Designing a minibinder against a sigma-70 domain protein

A histidine sits at one end of this site, beside a lysine and a glutamate, with a stretch of isoleucines and leucines running away from it across neighbouring helices. The surface belongs to an RNA polymerase sigma-70 domain-containing protein from Paenibacillus cremeus, and the binder is a helical miniprotein of 64 residues.

Target sequence: MNFNCKGSEQMISPNLAHPLSSKELNIMLQDVESNKTKLIEHSLRYVVWVASKYEKYEDIEDLIQIGCIGLIIALHNMEGIGFEQYYYHVKEYVRCEIERYIENKERQKTK

Starting binder: MSLSKRVLREGIDALEEILSSRDYERDKELIEEIRRELDEGDDDDESKERILAGLRAIFRALIA

Backbone model:
């Protein structure tokens, strides 16, 4: 097999909770406000994965921190979002914040 | 509107809950400083940047 997905996921901090299954997500999305803390905790690995796609542009640690802010915003805009759309929804908010950050850093370089 | 003080405060509350389950005293002090900035800070870009810097530090601790 070309990929060792288990090994790749182990490169992320062992303190990070594993992503939610579709079943767990479906349950938690029935009451986002009550489950917001768990949704954050179990989405951090996904944020790391999304941020890694931008590592050639900026420092990965900064990208992850910025992406987590996007996660917070995503969780306050959950109207109409079911378990099937959750990760796409989170990804769009995470990417938006990261791309804004990259653009701002590029403007600062043109001084 | 996407990043209002209300959204930031609710995010901080959720993060404090995560950190409390881990009994992490250093992060408590940082959370209190962020809350003070939310409550007492000017409604300007510098205050918002200080709040965001604090949030980034909390996320760094959670992910490291």
């Amino acid at each position: 097999m070309n990929f060792n997905c288990k090994g790749s996921e182990q490169m992320i901090s062992p303190n990070l909770a594993h992503p939610l299954s579709s079943k767990e997500l479906n349950i938690m999305l029935q009451d986002v406000e009550s489950n917001k803390t768990k949704l954050i905790e179990h989405s951090l690995r996904y944020v790391v994965w999304v941020a890694s796609k931008y590592e050639k542009y900026e420092d990965i640690e900064d990208l992850i921190q910025i992406g987590c802010i996007g996660l917070i915003i995503a969780l306050h805009n959950m109207e109409g979002i079911g378990f099937e759309q959750y990760y796409y929804h989170v990804k769009e908010y995470v990417r938006c914040e990261i791309e804004r950050y990259i653009e701002n850093k590029e403007r600062q370089k043109t001084k | 509107m996407s990043l209002s003080k209300r959204v930031l405060r609710e995010g901080i509350d959720a993060l404090e809950e995560i950190l409390s389950s881990r009994d992490y005293e250093r992060d408590k002090e940082l959370i209190e400083e962020i809350r003070r900035e939310l409550d007492e800070g000017d409604d300007d870009d510098e205050s918002k940047e200080r709040i965001l810097a604090g949030l980034r530090a909390i996320f760094r601790a959670l992910i490291a």

Every structure and every verdict on binding here comes from computation, not from measurement.

In the starting model, the binder's first helix lies along the target's His76, Lys36 and Thr37, while its third helix covers the target's Leu44, Ile69 and Ile72 and reaches Asp62 and Gln65. Each mutant is built on the best design so far, called the template, and compared with it. Mutations always refer to the binder.

1. The R60E mutant's predicted grip on the target is far looser than before. Arg60, on the third helix, only grazes the target's Glu61 and Gln65, yet with glutamate there the model cannot place the binder reliably. Charge is a plausible cause: the swap puts an acid near the target's Glu61 and Asp62, where a positive side chain may help even without close contact. The template keeps Arg60.

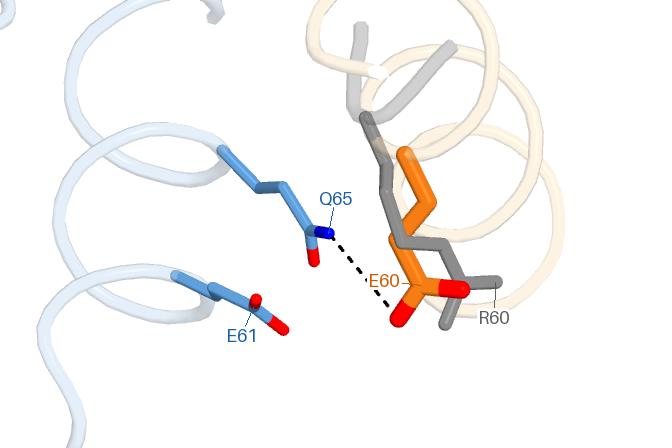
R60E beside the target's Glu61 and Gln65, with the old side chain in gray, the new one in orange and target residues in blue. Each close-up shows one of several predicted models, with close polar atoms joined by dashes; only those that persist from model to model count as bonds in the text.

2. Judged against the template, L3W+R22Y+L62V+A64V confers diminished predicted binding. In the template, Leu3 rests on the target's Ile73, Arg22 brushes its Asn15 and Glu41, Leu62 lies against its Leu44, and the backbone of Ala64 hydrogen-bonds to its Ser13. The mutant has no dependable pose. A bulky tryptophan or a shortened valine could spoil the fit, but no single mutation can be blamed, and all four are dropped.

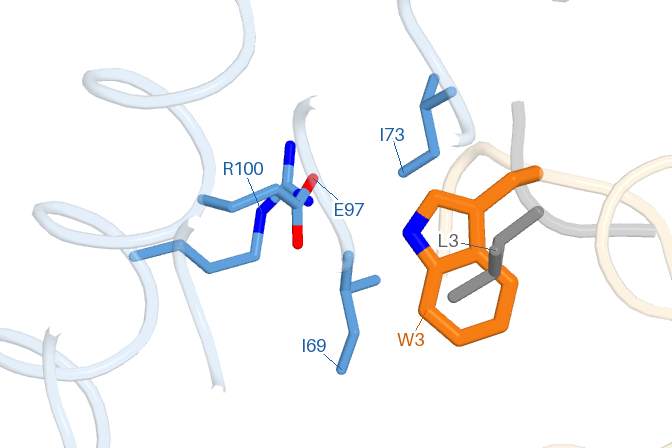
L3W with the target's Ile69, Ile73, Glu97 and Arg100.

3. Binding-wise, the I63F mutant is predicted to be about unchanged. Ile63, at the end of the third helix, nestles against the target's Leu16 and Ile64. Phenylalanine keeps both and also reaches the target's Leu44, Val48 and Cys68. This greasy recess apparently has room for a ring, though the extra contact brings no clear gain. Isoleucine stays.

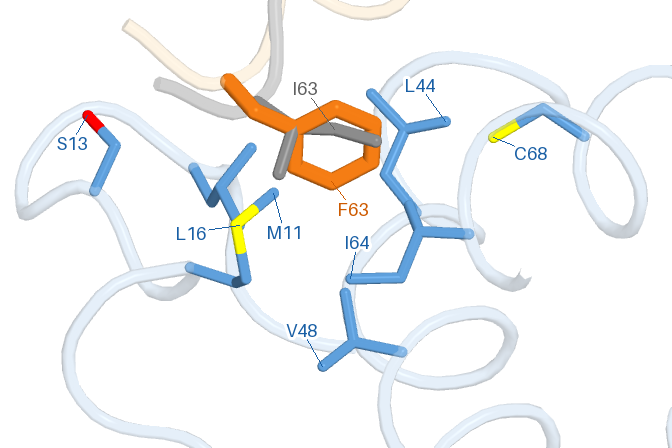
I63F among the target's Leu16, Leu44, Val48, Ile64 and Cys68.

4. As long as E10N is included, the binder is expected to fall far short of the template. Glu10, on the first helix, forms a salt bridge with the target's Lys36 and both touches and hydrogen-bonds to its His76, despite the like charge of its Glu33 nearby. Asparagine is shorter and neutral, and the binder no longer settles into a convincing pose. In this arrangement the attraction to Lys36 and His76 seems to outweigh the repulsion, and Glu10 is retained.

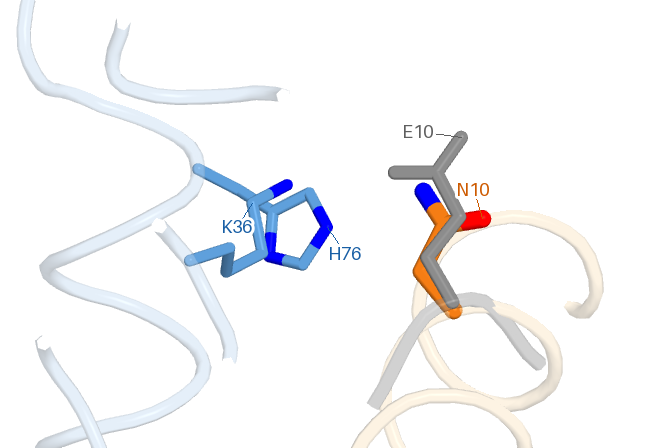
E10N, laid onto the template's pose, with the target's Lys36 and His76.

5. One would expect the E17I mutant to bind the target much more weakly than the template does. Glu17, further along the first helix, lies against the target's Thr37 and hydrogen-bonds to it. Isoleucine cannot make that side-chain bond, and the model finds no trustworthy placement for the mutant. The position probably needs a long side chain with a polar tip, so glutamate remains.

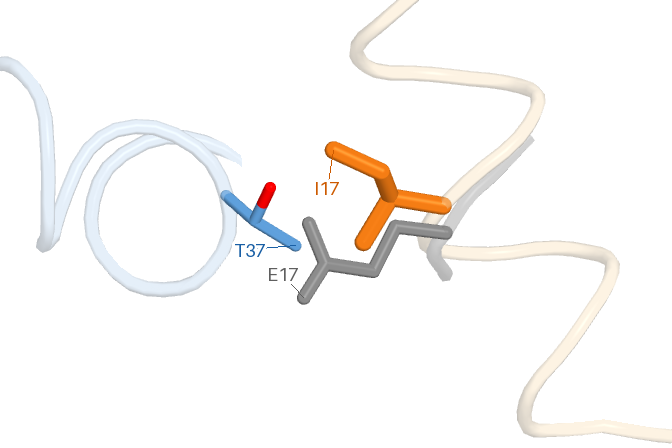
E17I, laid onto the template's pose, next to the target's Thr37.

6. Following E10R+G11K+L52K+A64I, the target is predicted to be bound about as well as by the template. The binder, however, sits differently. Arg10 leaves the target's Lys36 and His76 to lie on Ile69 and pair with Glu97, close to the like-charged Arg100. Gly11 hardly met the target, but Lys11 pairs with its Asp62, hydrogen-bonds to Gln65 and leans on Ile66. Lys52 gives up the leucine's contact with the target's Ile69, and the binder's new Ile64 meets the target's Met11.

Elsewhere, the binder's Glu17 trades Thr37 for Lys36 and Ile72, its Ala14 finds Ile69, and its Leu3 and Val7 lose their partners. Glu10 is thus replaceable when the whole interface rearranges, but nothing is gained and the template stands.

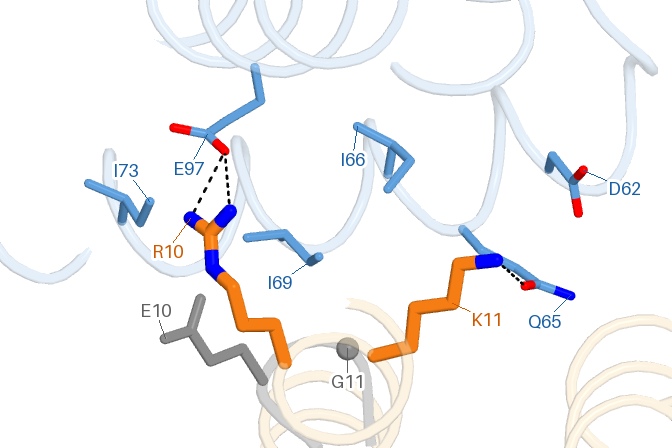
E10R and G11K, with the old binder laid onto the new pose, near the target's Asp62, Gln65, Ile66, Ile69, Ile73 and Glu97.

7. The I63A mutant's modelled grip is much looser than the template's. A lone methyl group is unlikely to reach the target's Leu16 and Ile64 as isoleucine does, and no reliable pose emerges. Taken with I63F, this suggests that the recess needs a sizeable hydrophobic side chain but is flexible about its shape. Ile63 is kept.

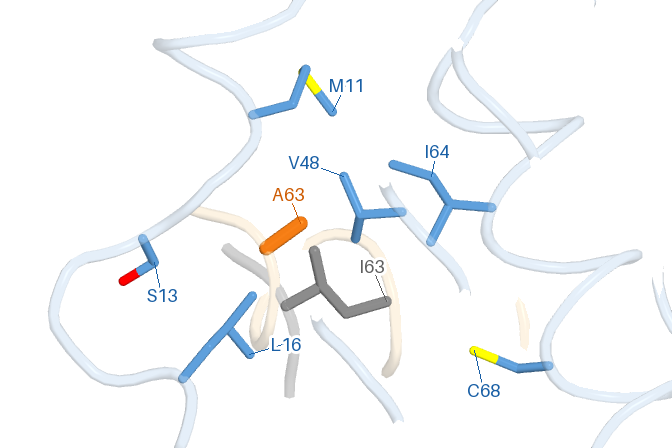
I63A with the target's Leu16, Val48, Ile64 and Cys68.

8. Compared with the template, R6E confers improved binding in the prediction. Arg6, early in the first helix, has no lasting contact with the target, whereas Glu6 lies against its His76. Glu10 stops packing on that histidine, and the binder's Leu55 picks up the target's Ile69. An acid may suit the neighbourhood of His76 and Lys36 better than a base, although Glu6 forms no salt bridge. This mutant becomes the template.

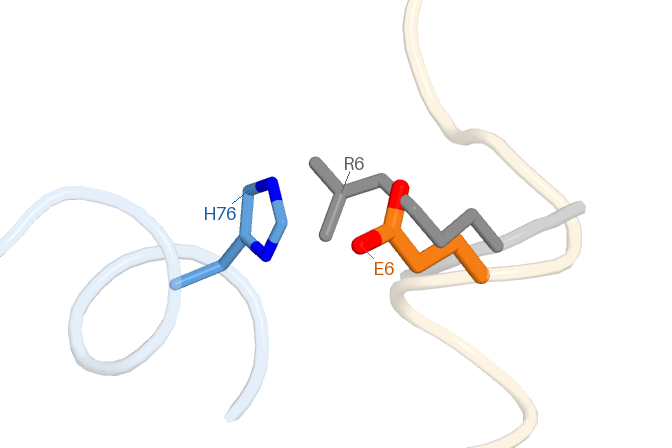
R6E beside the target's His76.

9. In computed binding, the M1S mutant is improved. Neither methionine nor serine at the binder's N-terminus holds any steady contact with the target, so the interface offers no explanation. Ser1 is carried forward.

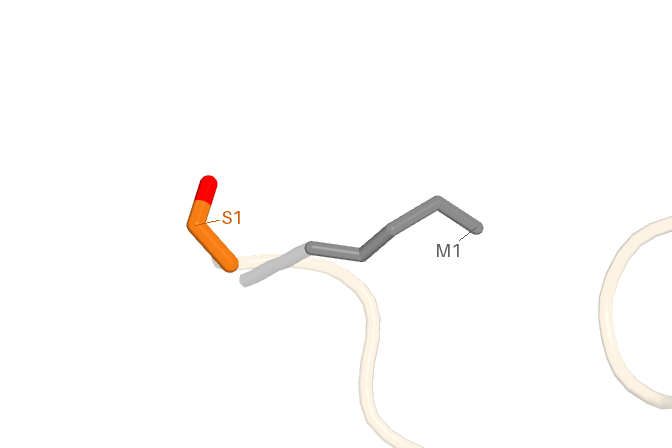
M1S, with no target residue near enough to be drawn.

10. With A14S+E16D included, the binder should outbind the template, according to the model. Ser14 sits against the target's Thr37 just as Ala14 did, now offering a hydroxyl to a polar neighbour. The binder's position 16 stays clear of the target with either acid, and Glu10 regains its packing on the target's His76. Serine is the more obvious candidate, but the two mutations are not tested apart. Both join the template.

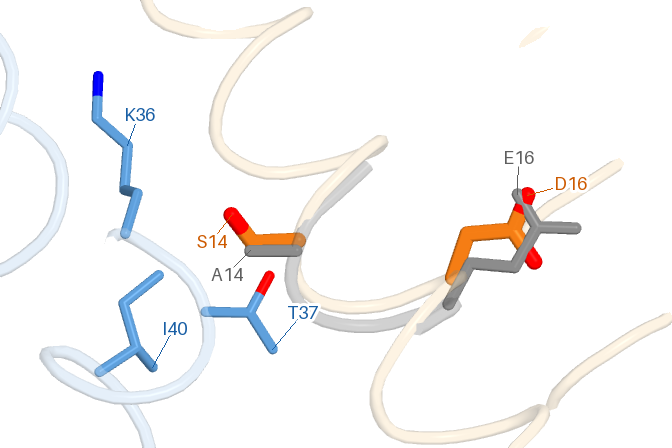
A14S+E16D near the target's Lys36, Thr37 and Ile40.

11. The L3V mutant would be expected to bind more weakly than the template. Valine still touches the target's Ile73 from the N-terminal loop, but the binder's Glu6 and Glu10 both stop packing on His76, while its Ile18 gains Ile40. The shorter side chain may let this end of the first helix sit less snugly. Leu3 stays.

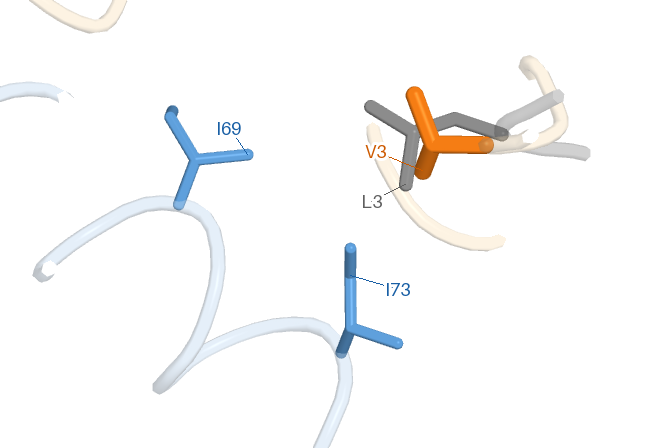
L3V with the target's Ile69 and Ile73.

12. After E10G+S14L+I18L+R56Q, the target is predicted to be bound far worse than by the template. Glycine removes Glu10's links to the target's Lys36 and His76. Leucines replace the small Ser14 at the target's Thr37 and the branched Ile18 at its Thr37 and Glu41. Glutamine cannot reproduce Arg56's salt bridge with the target's Asp62. With both contacting helices disturbed, no credible pose remains and the blame cannot be divided. The set is discarded.

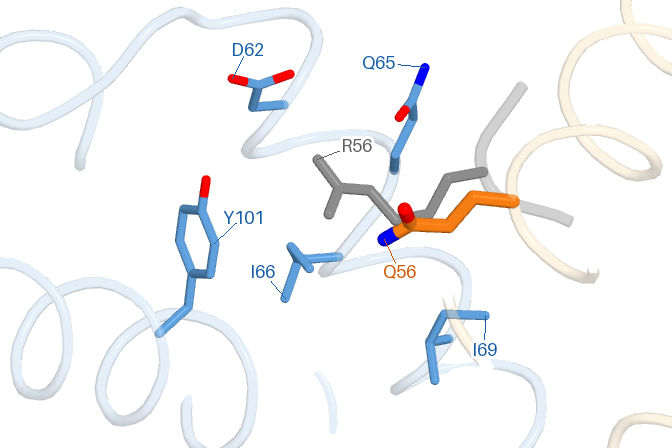
R56Q with the target's Asp62, Gln65, Ile66, Ile69 and Tyr101.

13. The E29K mutant's predicted grip is essentially no tighter or looser than before. Position 29 is on the binder's second helix, and neither side chain engages the target, which fits the indifference to charge. The binder's Ser2 gains a contact with the target's Ile73 to no evident benefit, and the template is unchanged.

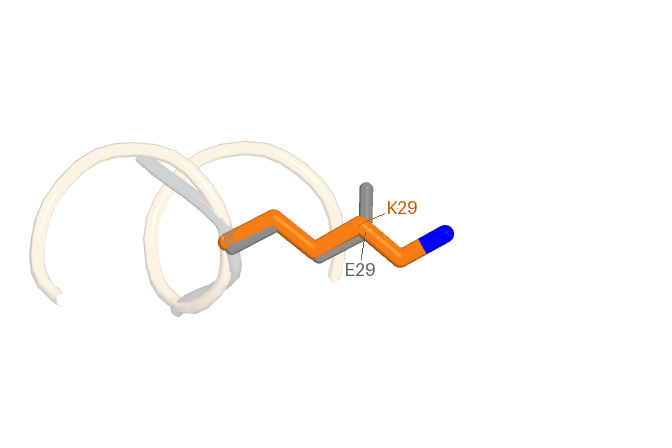
E29K, with no target residue within drawing range.

14. Set against the template, S20D+Y24L+L55I+L62I improves predicted binding. The binder's positions 20 and 24 stay off the target before and after. Ile55 rests on the target's Ile69 as Leu55 did, and Ile62 only skims its Leu16 and Leu44, where Leu62 skimmed Leu16. The binder's Leu3 gains Ile69, while Glu10, Arg60 and Ile63 lose their packing on the target's His76, Gln65 and Ile64, respectively. These small shifts do not single out a cause. All four mutations are carried forward.

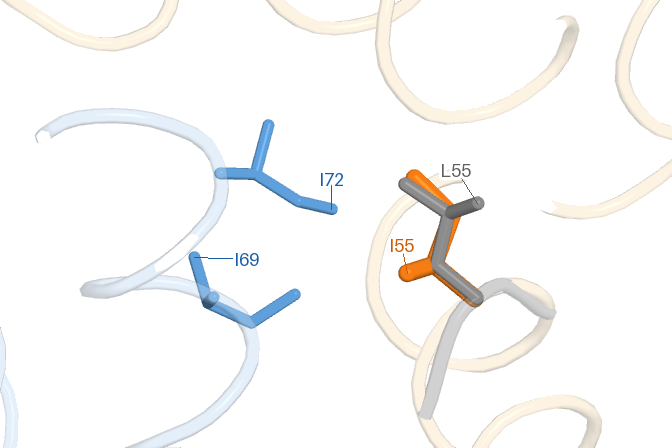
L55I beside the target's Ile69 and Ile72.

15. The E10D+E17R+I18L+R56M mutant is impaired in modelled binding. Much of the interface survives: Asp10 keeps the bonds to the target's Lys36 and His76, Arg17 still hydrogen-bonds to its Thr37, and Leu18 covers Thr37 and Glu41. Met56 lies along the target's Gln65, Ile66 and Ile69 but loses arginine's salt bridge to Asp62 and hydrogen bond to Gln65. The binder's Ser14, by now hydrogen-bonded to Thr37, holds it only through the backbone in the mutant; Leu3 loses Ile69 and Phe59 gains Ile40. Arg56's lost polar bonds are a reasonable suspect, though not an isolated one. None of these mutations is kept.

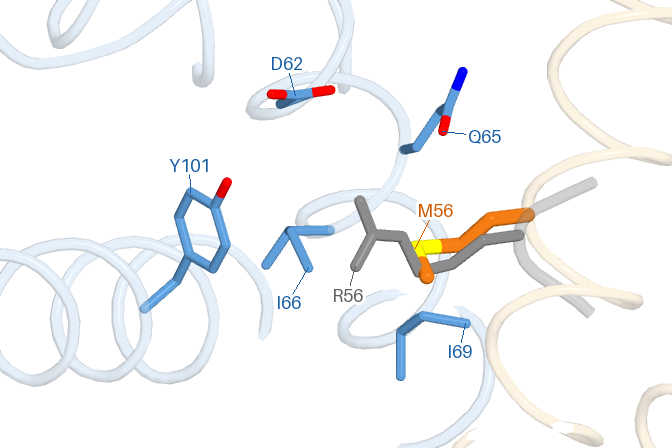
R56M with the target's Asp62, Gln65, Ile66, Ile69 and Tyr101.

16. With K28Q in place, the binder is expected to underperform the template. This second-helix position makes no steady target contact as lysine or glutamine. The binder's Ile63 loses its hold on the target's Leu16, but the contacts do not show how the mutation would cause that. Lys28 stays.

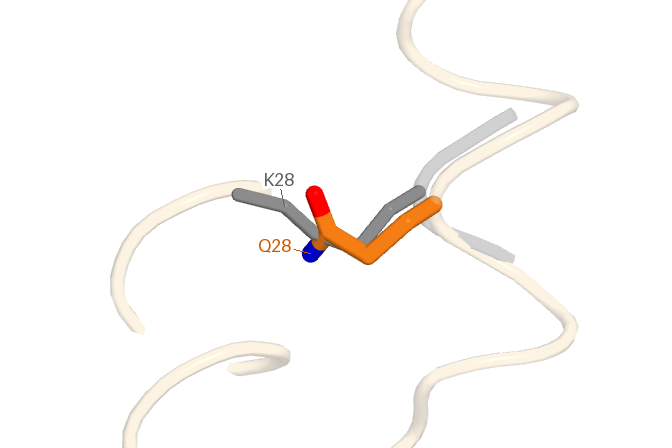
K28Q, with no target residue close enough to appear.

The best design overall is mutant 14, which carries M1S+R6E+A14S+E16D+S20D+Y24L+L55I+L62I. It is predicted to bind far better than the starting binder, and its interface is modelled with confidence.

Final binder: SSLSKEVLREGIDSLDEILDSRDLERDKELIEEIRRELDEGDDDDESKERILAGIRAIFRAIIA

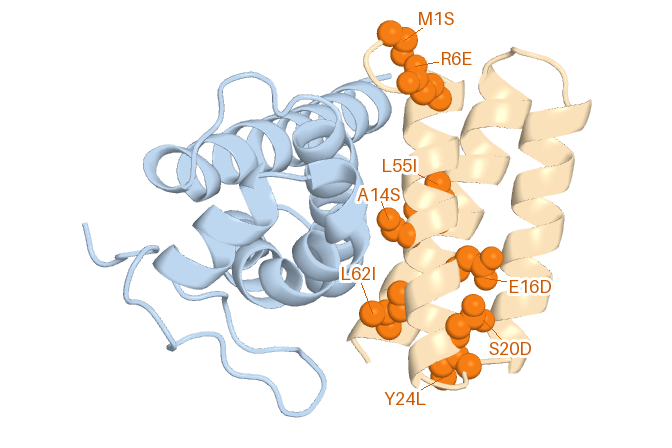
The final complex, with the target in pale blue, the binder in pale orange and side chains that differ from the start as orange spheres.

So what does this target want? The predictions favor a hydrophobic core with polar anchors at its edges. The binder's Leu3, Val7, Leu52 and Ile55 cover the target's Ile69 and Ile73, while Phe59 lies on its Leu44, Cys68 and Ile72. The binder's position 63 needs a large hydrophobic side chain, isoleucine or phenylalanine, near the target's Leu16.

Along the first helix, the models favor acids at positions 6 and 10, facing the target's His76 and Lys36, and hydrogen-bonding side chains such as Ser14 and Glu17 at its Thr37. In the final model, Ile18 packs alongside and Arg22 pairs with the target's Glu41. On the third helix, the favored design keeps Arg56 and Arg60 toward the target's acidic Glu61 and Asp62.

In this pose, the predictions argue against an acid at binder position 60, asparagine at 10, isoleucine at 17, glutamine at 28, and trimming the hydrophobic side chains at 3 or 63.